# Reshaping a nanobody against a helix-turn-helix protein

Our target was a PhBC6A51 family helix-turn-helix protein from Paenibacillus.

Target sequence: MSRQRKVLEAQLTPQQQRAAQLFVLNEWGELLGAEGKKKTMQELADEIGIARSTLFEWKSQEHFAAYVNYLSERNLDAMRSEAYIQLMRLIRGGANGIPSVKALDLFFRRYGLLTDRTVVEDMRLEIS

Starting nanobody, numbered sequentially: QVQLVESGGGLVQAGGSLRLSCTASGRTDDIYVIAWFRQAPGKERDRVSAIYTDVDKTWYHDSVKGRFTISRDNAKNTVYLQMNSLKPEDTAVYYCAASLLLLGPGDSTYDYWGQGTQVTVSS

Folding the sequences together gives this model.
């Protein structure tokens, strides 16, 4: 287990750790409810076994927010290189292949926390 | 640091069933997710199903939802993929993979891989 993970988890109860993981998975579309829809905060709180107000209280706590960010940002960073490659292929008009714009769109929609600013900002850096 | 061994592949007629097993050994306490990927000849390797072991939640690709079931035994060392109502399009090499990252939809985010097991579905 990484040292950063150990430090972050040690500042939370097991229930808070579970809540953070379920929250991240829900925000990124890995916990799909009925009809493939993202769970509401009430539905998520019910699954965790806490009040909705408790979930919001935890989300405002510094140590909880830090763990949520840790869980989210590492996966975003891991996927960034692939997204850049696909965007660069689209920009260049690839001689033998056109990267799938639909796949890039699905990638960013799946990770709901990626913004249009992130894609545009990174693309500008690659072009510059 | 983590070794994954798949078993259970084989040849089966369309409509049949197979159960794949993935046994993990080594330092498994840092793993957030264990997933099954498959790769048909000439195609990219795609995620089929996943289980998030800390929270005991599952994920399925739409193409297998309702037909495949991922599960974990009580010892948490073996993950299963029960594949029912198999179709010729399910023919592929199936890989077990594990990640140190909570979110890992693409194969590049998975740290450990098994050797793969062939599944062939004849019509």
């Amino acid at each position: 287990m990484s040292r950063q993970r150990k430090v972050l988890e040690a500042q939370l109860t097991p229930q808070q750790q579970r809540a953070a993981q379920l929250f991240v998975l829900n925000e990124w579309g890995e916990l799909l409810g009925a009809e493939g829809k993202k769970k509401t905060m009430q539905e998520l709180a019910d699954e965790i076994g806490i009040a909705r107000s408790t979930l919001f209280e935890w989300k405002s706590q510094e140590h909880f927010a830090a763990y949520v960010n840790y869980l989210s940002e590492r996966n975003l960073d891991a996927m960034r290189s692939e997204a850049y490659i696909q965007l660069m292929r689209l920009i260049r008009g690839g001689a033998n292949g056109i990267p799938s714009v639909k796949a890039l769109d699905l990638f960013f929609r799946r990770y709901g926390l990626l913004t249009d600013r992130t894609v545009v900002e990174d693309m500008r850096l690659e072009i510059s | 640091q983590v070794q994954l061994v798949e078993s259970g592949g084989g040849l089966v007629q369309a409509g049949g069933s197979l159960r794949l097993s993935c046994t993990a050994s080594g330092r498994t306490d840092d793993i957030y997710v264990i997933a099954w990927f498959r790769q048909a000849p000439g195609k990219e390797r795609d995620r089929v199903s996943a289980i998030y072991t800390d929270v005991d939640k599952t994920w399925y690709h739409d193409s297998v939802k309702g037909r495949f079931t991922i599960s974990r035994d009580n010892a948490k060392n073996t993950v299963y993929l029960q594949m029912n109502s198999l179709k010729p399009e399910d023919t592929a090499v199936y890989y077990c993979a594990a990640s140190l990252l909570l979110l890992g939809p693409g194969d590049s985010t998975y740290d450990y891989w098994g050797q793969g097991t062939q599944v062939t579905v004849s019509s």

Every structure and outcome here was predicted by computer, and none was confirmed by experiment.

## The three binding loops

We began with D30N+L103P. The binder's D30, in CDR1, had hydrogen-bonded to target M1 and R5. Its L103, in CDR3, had rested against target V24, W28 and N75, with a backbone hydrogen bond to N75. Scored against the target, this mutant showed a large loss in predicted affinity. No reliable pose emerged. Proline lacks a backbone NH and may have disrupted the loop, though either replacement could have been responsible.

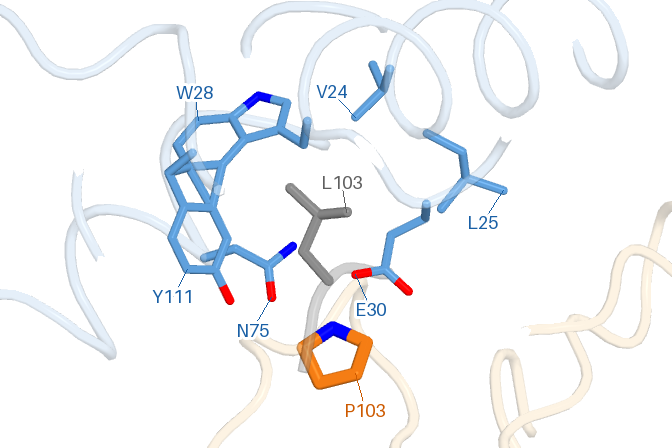
L103P overlaid on the earlier pose near target V24, W28 and N75, with the old side chain gray, the new one orange and target residues blue. These views use one predicted model apiece and draw its polar contacts as dashes; the text counts only contacts that most of the models share.

Next came D54N, in CDR2, where the aspartate had formed a salt bridge with target R5 and a hydrogen bond with Q21. Predicted binding strength seemed higher than for the running best, so we kept it. The asparagine simply leaned on target Q21, while binder L103 gained contact with target E30. Those contacts did not readily explain the gain.

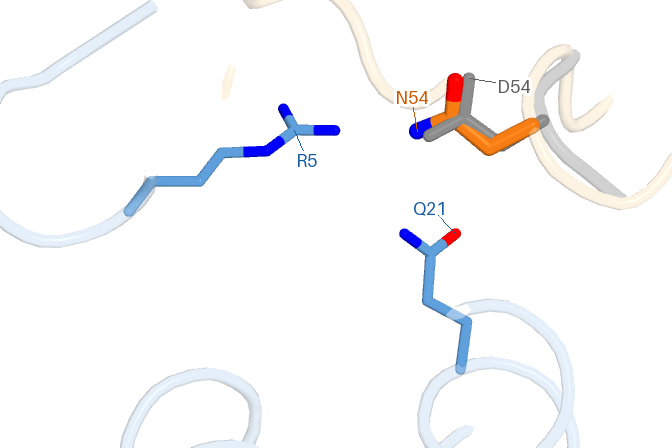
D54N beside target R5 and Q21.

Then we had K57N+L102T+L103Q. Binder K57, in CDR2, had lain against target L22 and L31 and formed a salt bridge with E47. The CDR3 leucines had covered a patch including target V24, L25, W28 and L71. As a result of these replacements, much of the computed affinity was lost. The mutant could not be placed confidently, perhaps because polar side chains suited that greasy surface poorly.

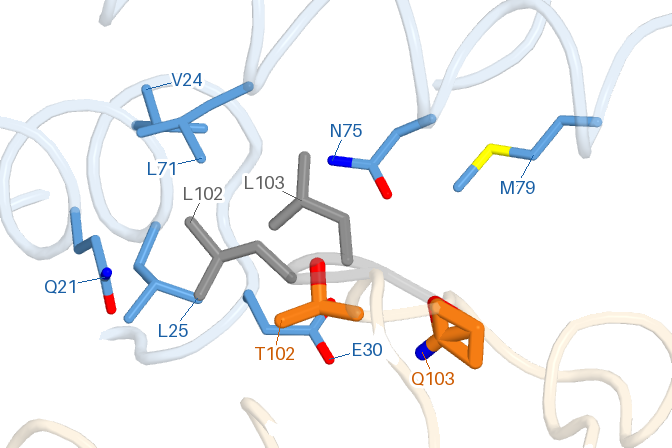
L102T+L103Q overlaid on the earlier pose, with target Q21, V24, L25, L71 and N75.

P105V replaced a CDR3 proline that had only grazed target E30. There was reason to expect binding about as strong as before, and we kept the proline. The valine reached target L32, G33 and A34, and other binder residues made polar contacts nearby, but binder R47 and Y52 let go of target E30. The gains and losses may have cancelled.

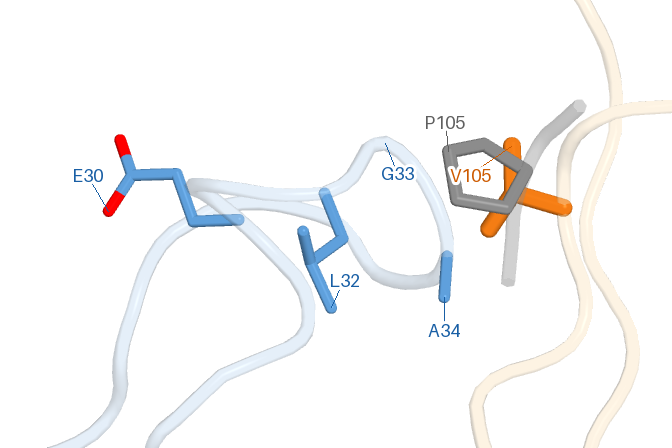
P105V with target E30, L32, G33 and A34.

## CDR1 and the surface around target R5

In Y32F+T109S, the CDR1 tyrosine had sat against target R5, Q21 and L71, hydrogen-bonding to R5. The CDR3 threonine had made no lasting contact. Against the target, this mutant showed a gain in predicted affinity, and it became the running best. Phenylalanine kept the packing without the hydrogen bond, and serine found no steady partner. The hydroxyl thus looked dispensable, although neither replacement could take sole credit.

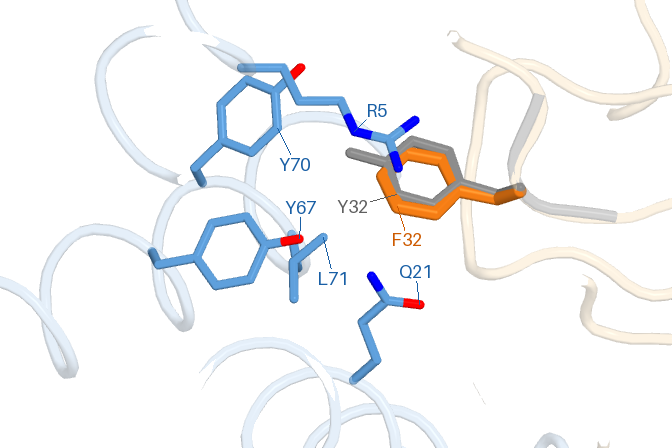
Y32F among target R5, Q21, Y67, Y70 and L71.

What about F32E, at that same site against target R5, Q21 and L71? Modelled binding strength seemed far lower than for the running best. The glutamate formed salt bridges with target R5 and R74, but the ring's packing vanished and the pose shifted. Charge pairing apparently could not substitute for a broad nonpolar face.

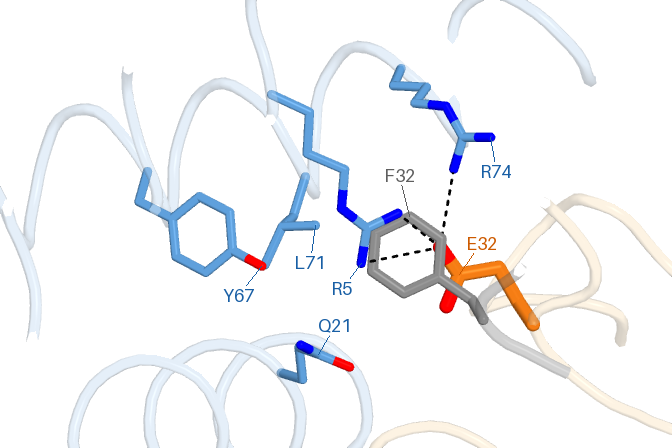
F32E with target R5, Q21, L71 and R74.

## CDR1 and CDR2 along the target's helices

R27N+K57N removed positive charge from both loops. Binder R27 had been near target K6, while binder K57 had been near target R18 and touching L22, L31 and E47. With these replacements, predicted affinity fell sharply. No dependable pose was found. Any relief from charge repulsion was probably outweighed by losing the lysine's packing and salt bridge, though that replacement was not tested alone.

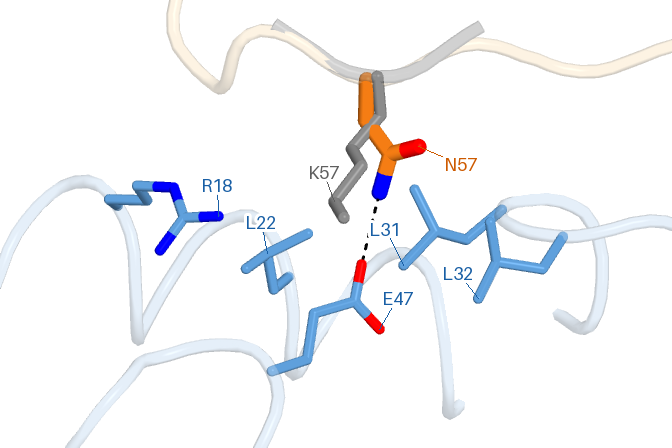
K57N with target R18, L22, L31 and E47.

D29E+K57T+L100D changed the same lysine, along with binder D29 and L100, which had brushed target R5 and R74 respectively. There was reason to expect much weaker binding. The pose shifted, and threonine retained only target L31, while the new acidic side chains made little or no contact. Threonine was plausibly too short, and lacked the charge, to take over the lysine's role.

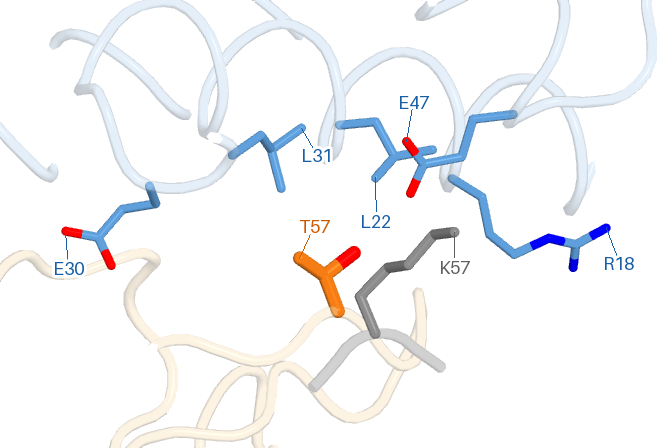
K57T with target R18, L22, E30, L31 and E47.

F32Y+K57Y+D111T restored the hydroxyl facing target R5, replaced the lysine paired with target E47, and changed a CDR3 aspartate that had no stable contact. Assessed against the target, the mutant showed a large loss in computed affinity. Binder Y32 regained its hydrogen bond to target R5. Binder Y57 engaged target E30 and L31 but left L22 and E47, which again pointed toward the lysine without isolating it.

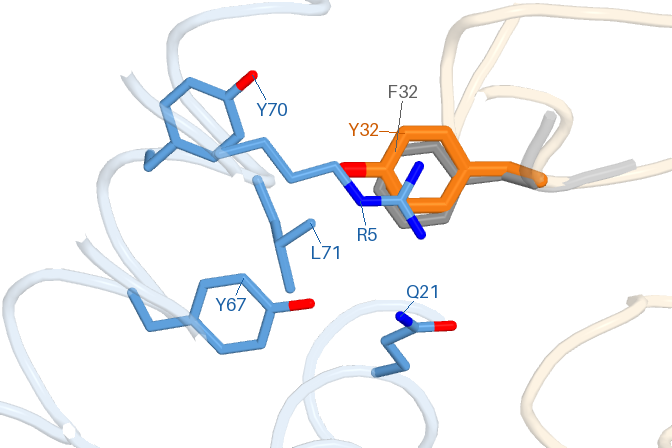
F32Y among target R5, Q21, Y67, Y70 and L71.

F32L put a different hydrophobic side chain where the ring had met target R5, Q21 and L71. Predicted binding strength seemed far below that of the running best. Leucine held only R5, and binder L103 lost target V24 and W28. Taken with the glutamate result, this suggested that the site needed an aromatic ring's size and shape.

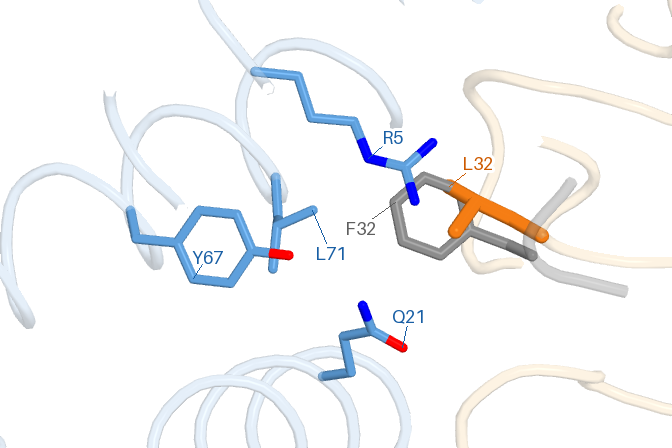
F32L with target R5, Q21, Y67 and L71.

Y52W+V55D took us to CDR2, where the tyrosine had touched target L25 and L31, and the valine R18, Q21 and L22. As a result of this pair, a great deal of modelled affinity was lost. The pose shifted, with tryptophan against target R18 and L22 and aspartate against P14 and R18. Binder K57 lost its packing on target L22 and L31. Added bulk, added charge or both may have displaced the loop.

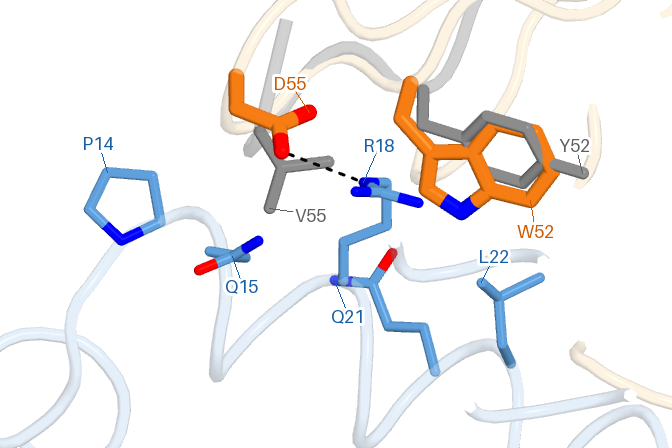
Y52W+V55D with target P14, R18, Q21 and L22, the old binder overlaid on the new pose.

## The surface from target Q21 to R74

F32S+N54V+L102F changed binder residues that had all touched target Q21. The asparagine by now also hydrogen-bonded to target R5, and the leucine lay against V24, L25 and L71. There was reason to expect far weaker binding. No convincing pose remained. Losing the CDR1 ring was a likely contributor, and the new CDR3 ring may have crowded its site.

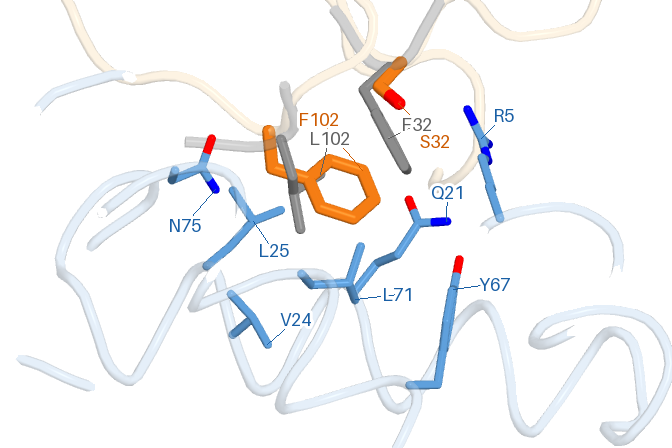
F32S+L102F overlaid on the earlier pose, with target R5, Q21, V24, L25 and L71.

L101F+P105R+D107E lay entirely in CDR3. The leucine had touched target R74, the proline had skimmed E30, and the aspartate had no regular partner. Scored against the target, this mutant gained predicted affinity and became the running best. Phenylalanine spanned target M1 and R74. Arginine lay along target E30 and hydrogen-bonded to the G29 backbone, while glutamate stayed unengaged. Binder S109 also gained a backbone hydrogen bond to target R74. Together, the replacements probably extended the interface at its edges.

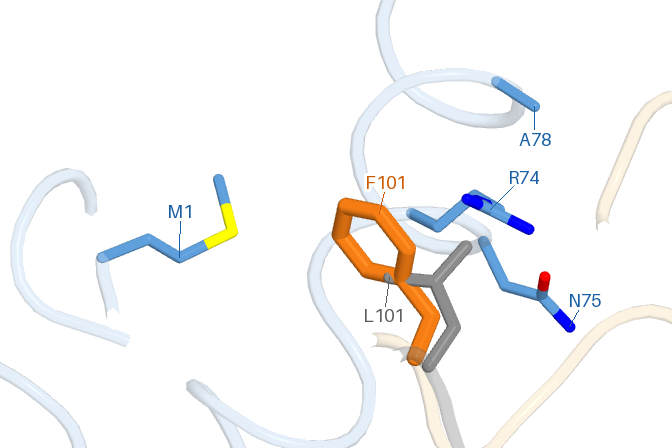
L101F with target M1, R74, N75 and A78.

N54Y+K57I replaced the asparagine beside target R5 and Q21 and the lysine beside L22, L31 and E47. Computed binding strength seemed much lower than for the running best. The binder adopted a different pose, with tyrosine at target R5 and R74 and isoleucine on Q21, L22 and L25. The bulkier ring or the missing salt bridge may have unseated CDR2.

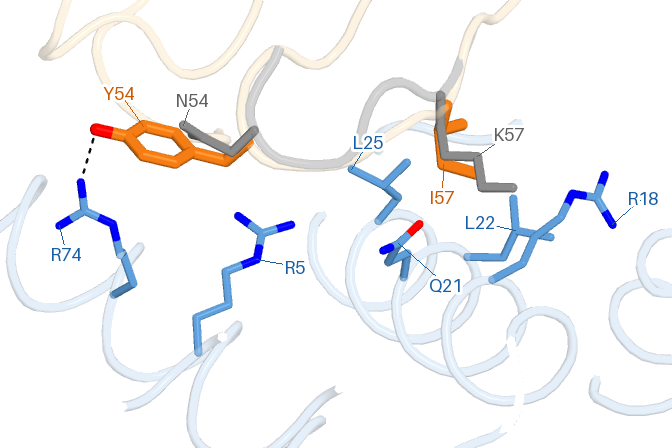
N54Y+K57I with target R5, Q21, L22, L25 and R74, the old binder overlaid on the new pose.

N54Y+G104D changed that asparagine again, along with a CDR3 glycine whose backbone had hydrogen-bonded to target E30. As a result, predicted affinity dropped steeply. With no trustworthy pose, we could only infer that tyrosine fitted poorly, or that aspartate strained the loop or repelled target E30.

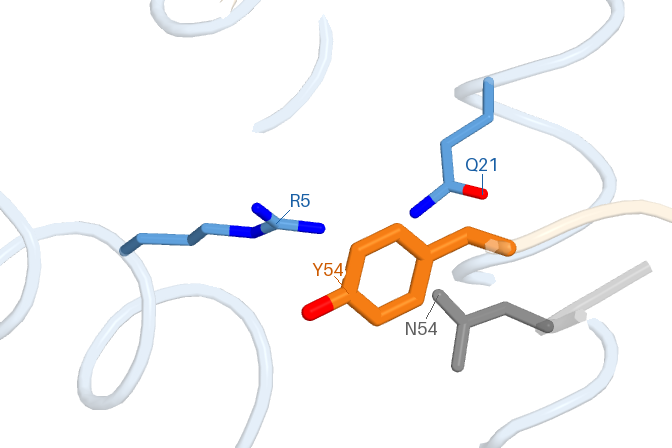
N54Y beside target R5 and Q21.

## The whole interface

The overall best design carried Y32F+D54N+L101F+P105R+D107E+T109S. It was predicted to bind far better than the starting nanobody, through a confidently modelled interface.

Final sequence: QVQLVESGGGLVQAGGSLRLSCTASGRTDDIFVIAWFRQAPGKERDRVSAIYTNVDKTWYHDSVKGRFTISRDNAKNTVYLQMNSLKPEDTAVYYCAASLFLLGRGESSYDYWGQGTQVTVSS

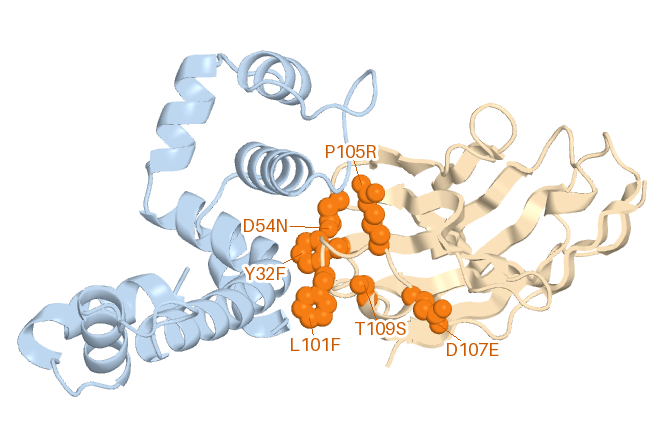
The final complex, with the target pale blue, the binder pale orange and side chains that differ from the start as orange spheres.

So what did this target want? The predictions favored an aromatic ring at binder position 32, against target R5, Q21, Y70 and L71, and a small, neutral asparagine at 54, beside target R5 and Q21. Single replacements supported both lessons.

On the less direct evidence of combined replacements, they favored keeping binder L102 and L103 on the hydrophobic patch around target V24 and L25, with binder Y52 and V55 packed alongside. They also favored binder K57, whose long chain and positive tip suited target L22, L31 and E47. At the edges, binder F101 and R105 added contacts as part of a favorable set.

What the predictions disfavored was leucine or glutamate at binder position 32, and every combination that removed K57, replaced L102 or L103, or put tyrosine at 54.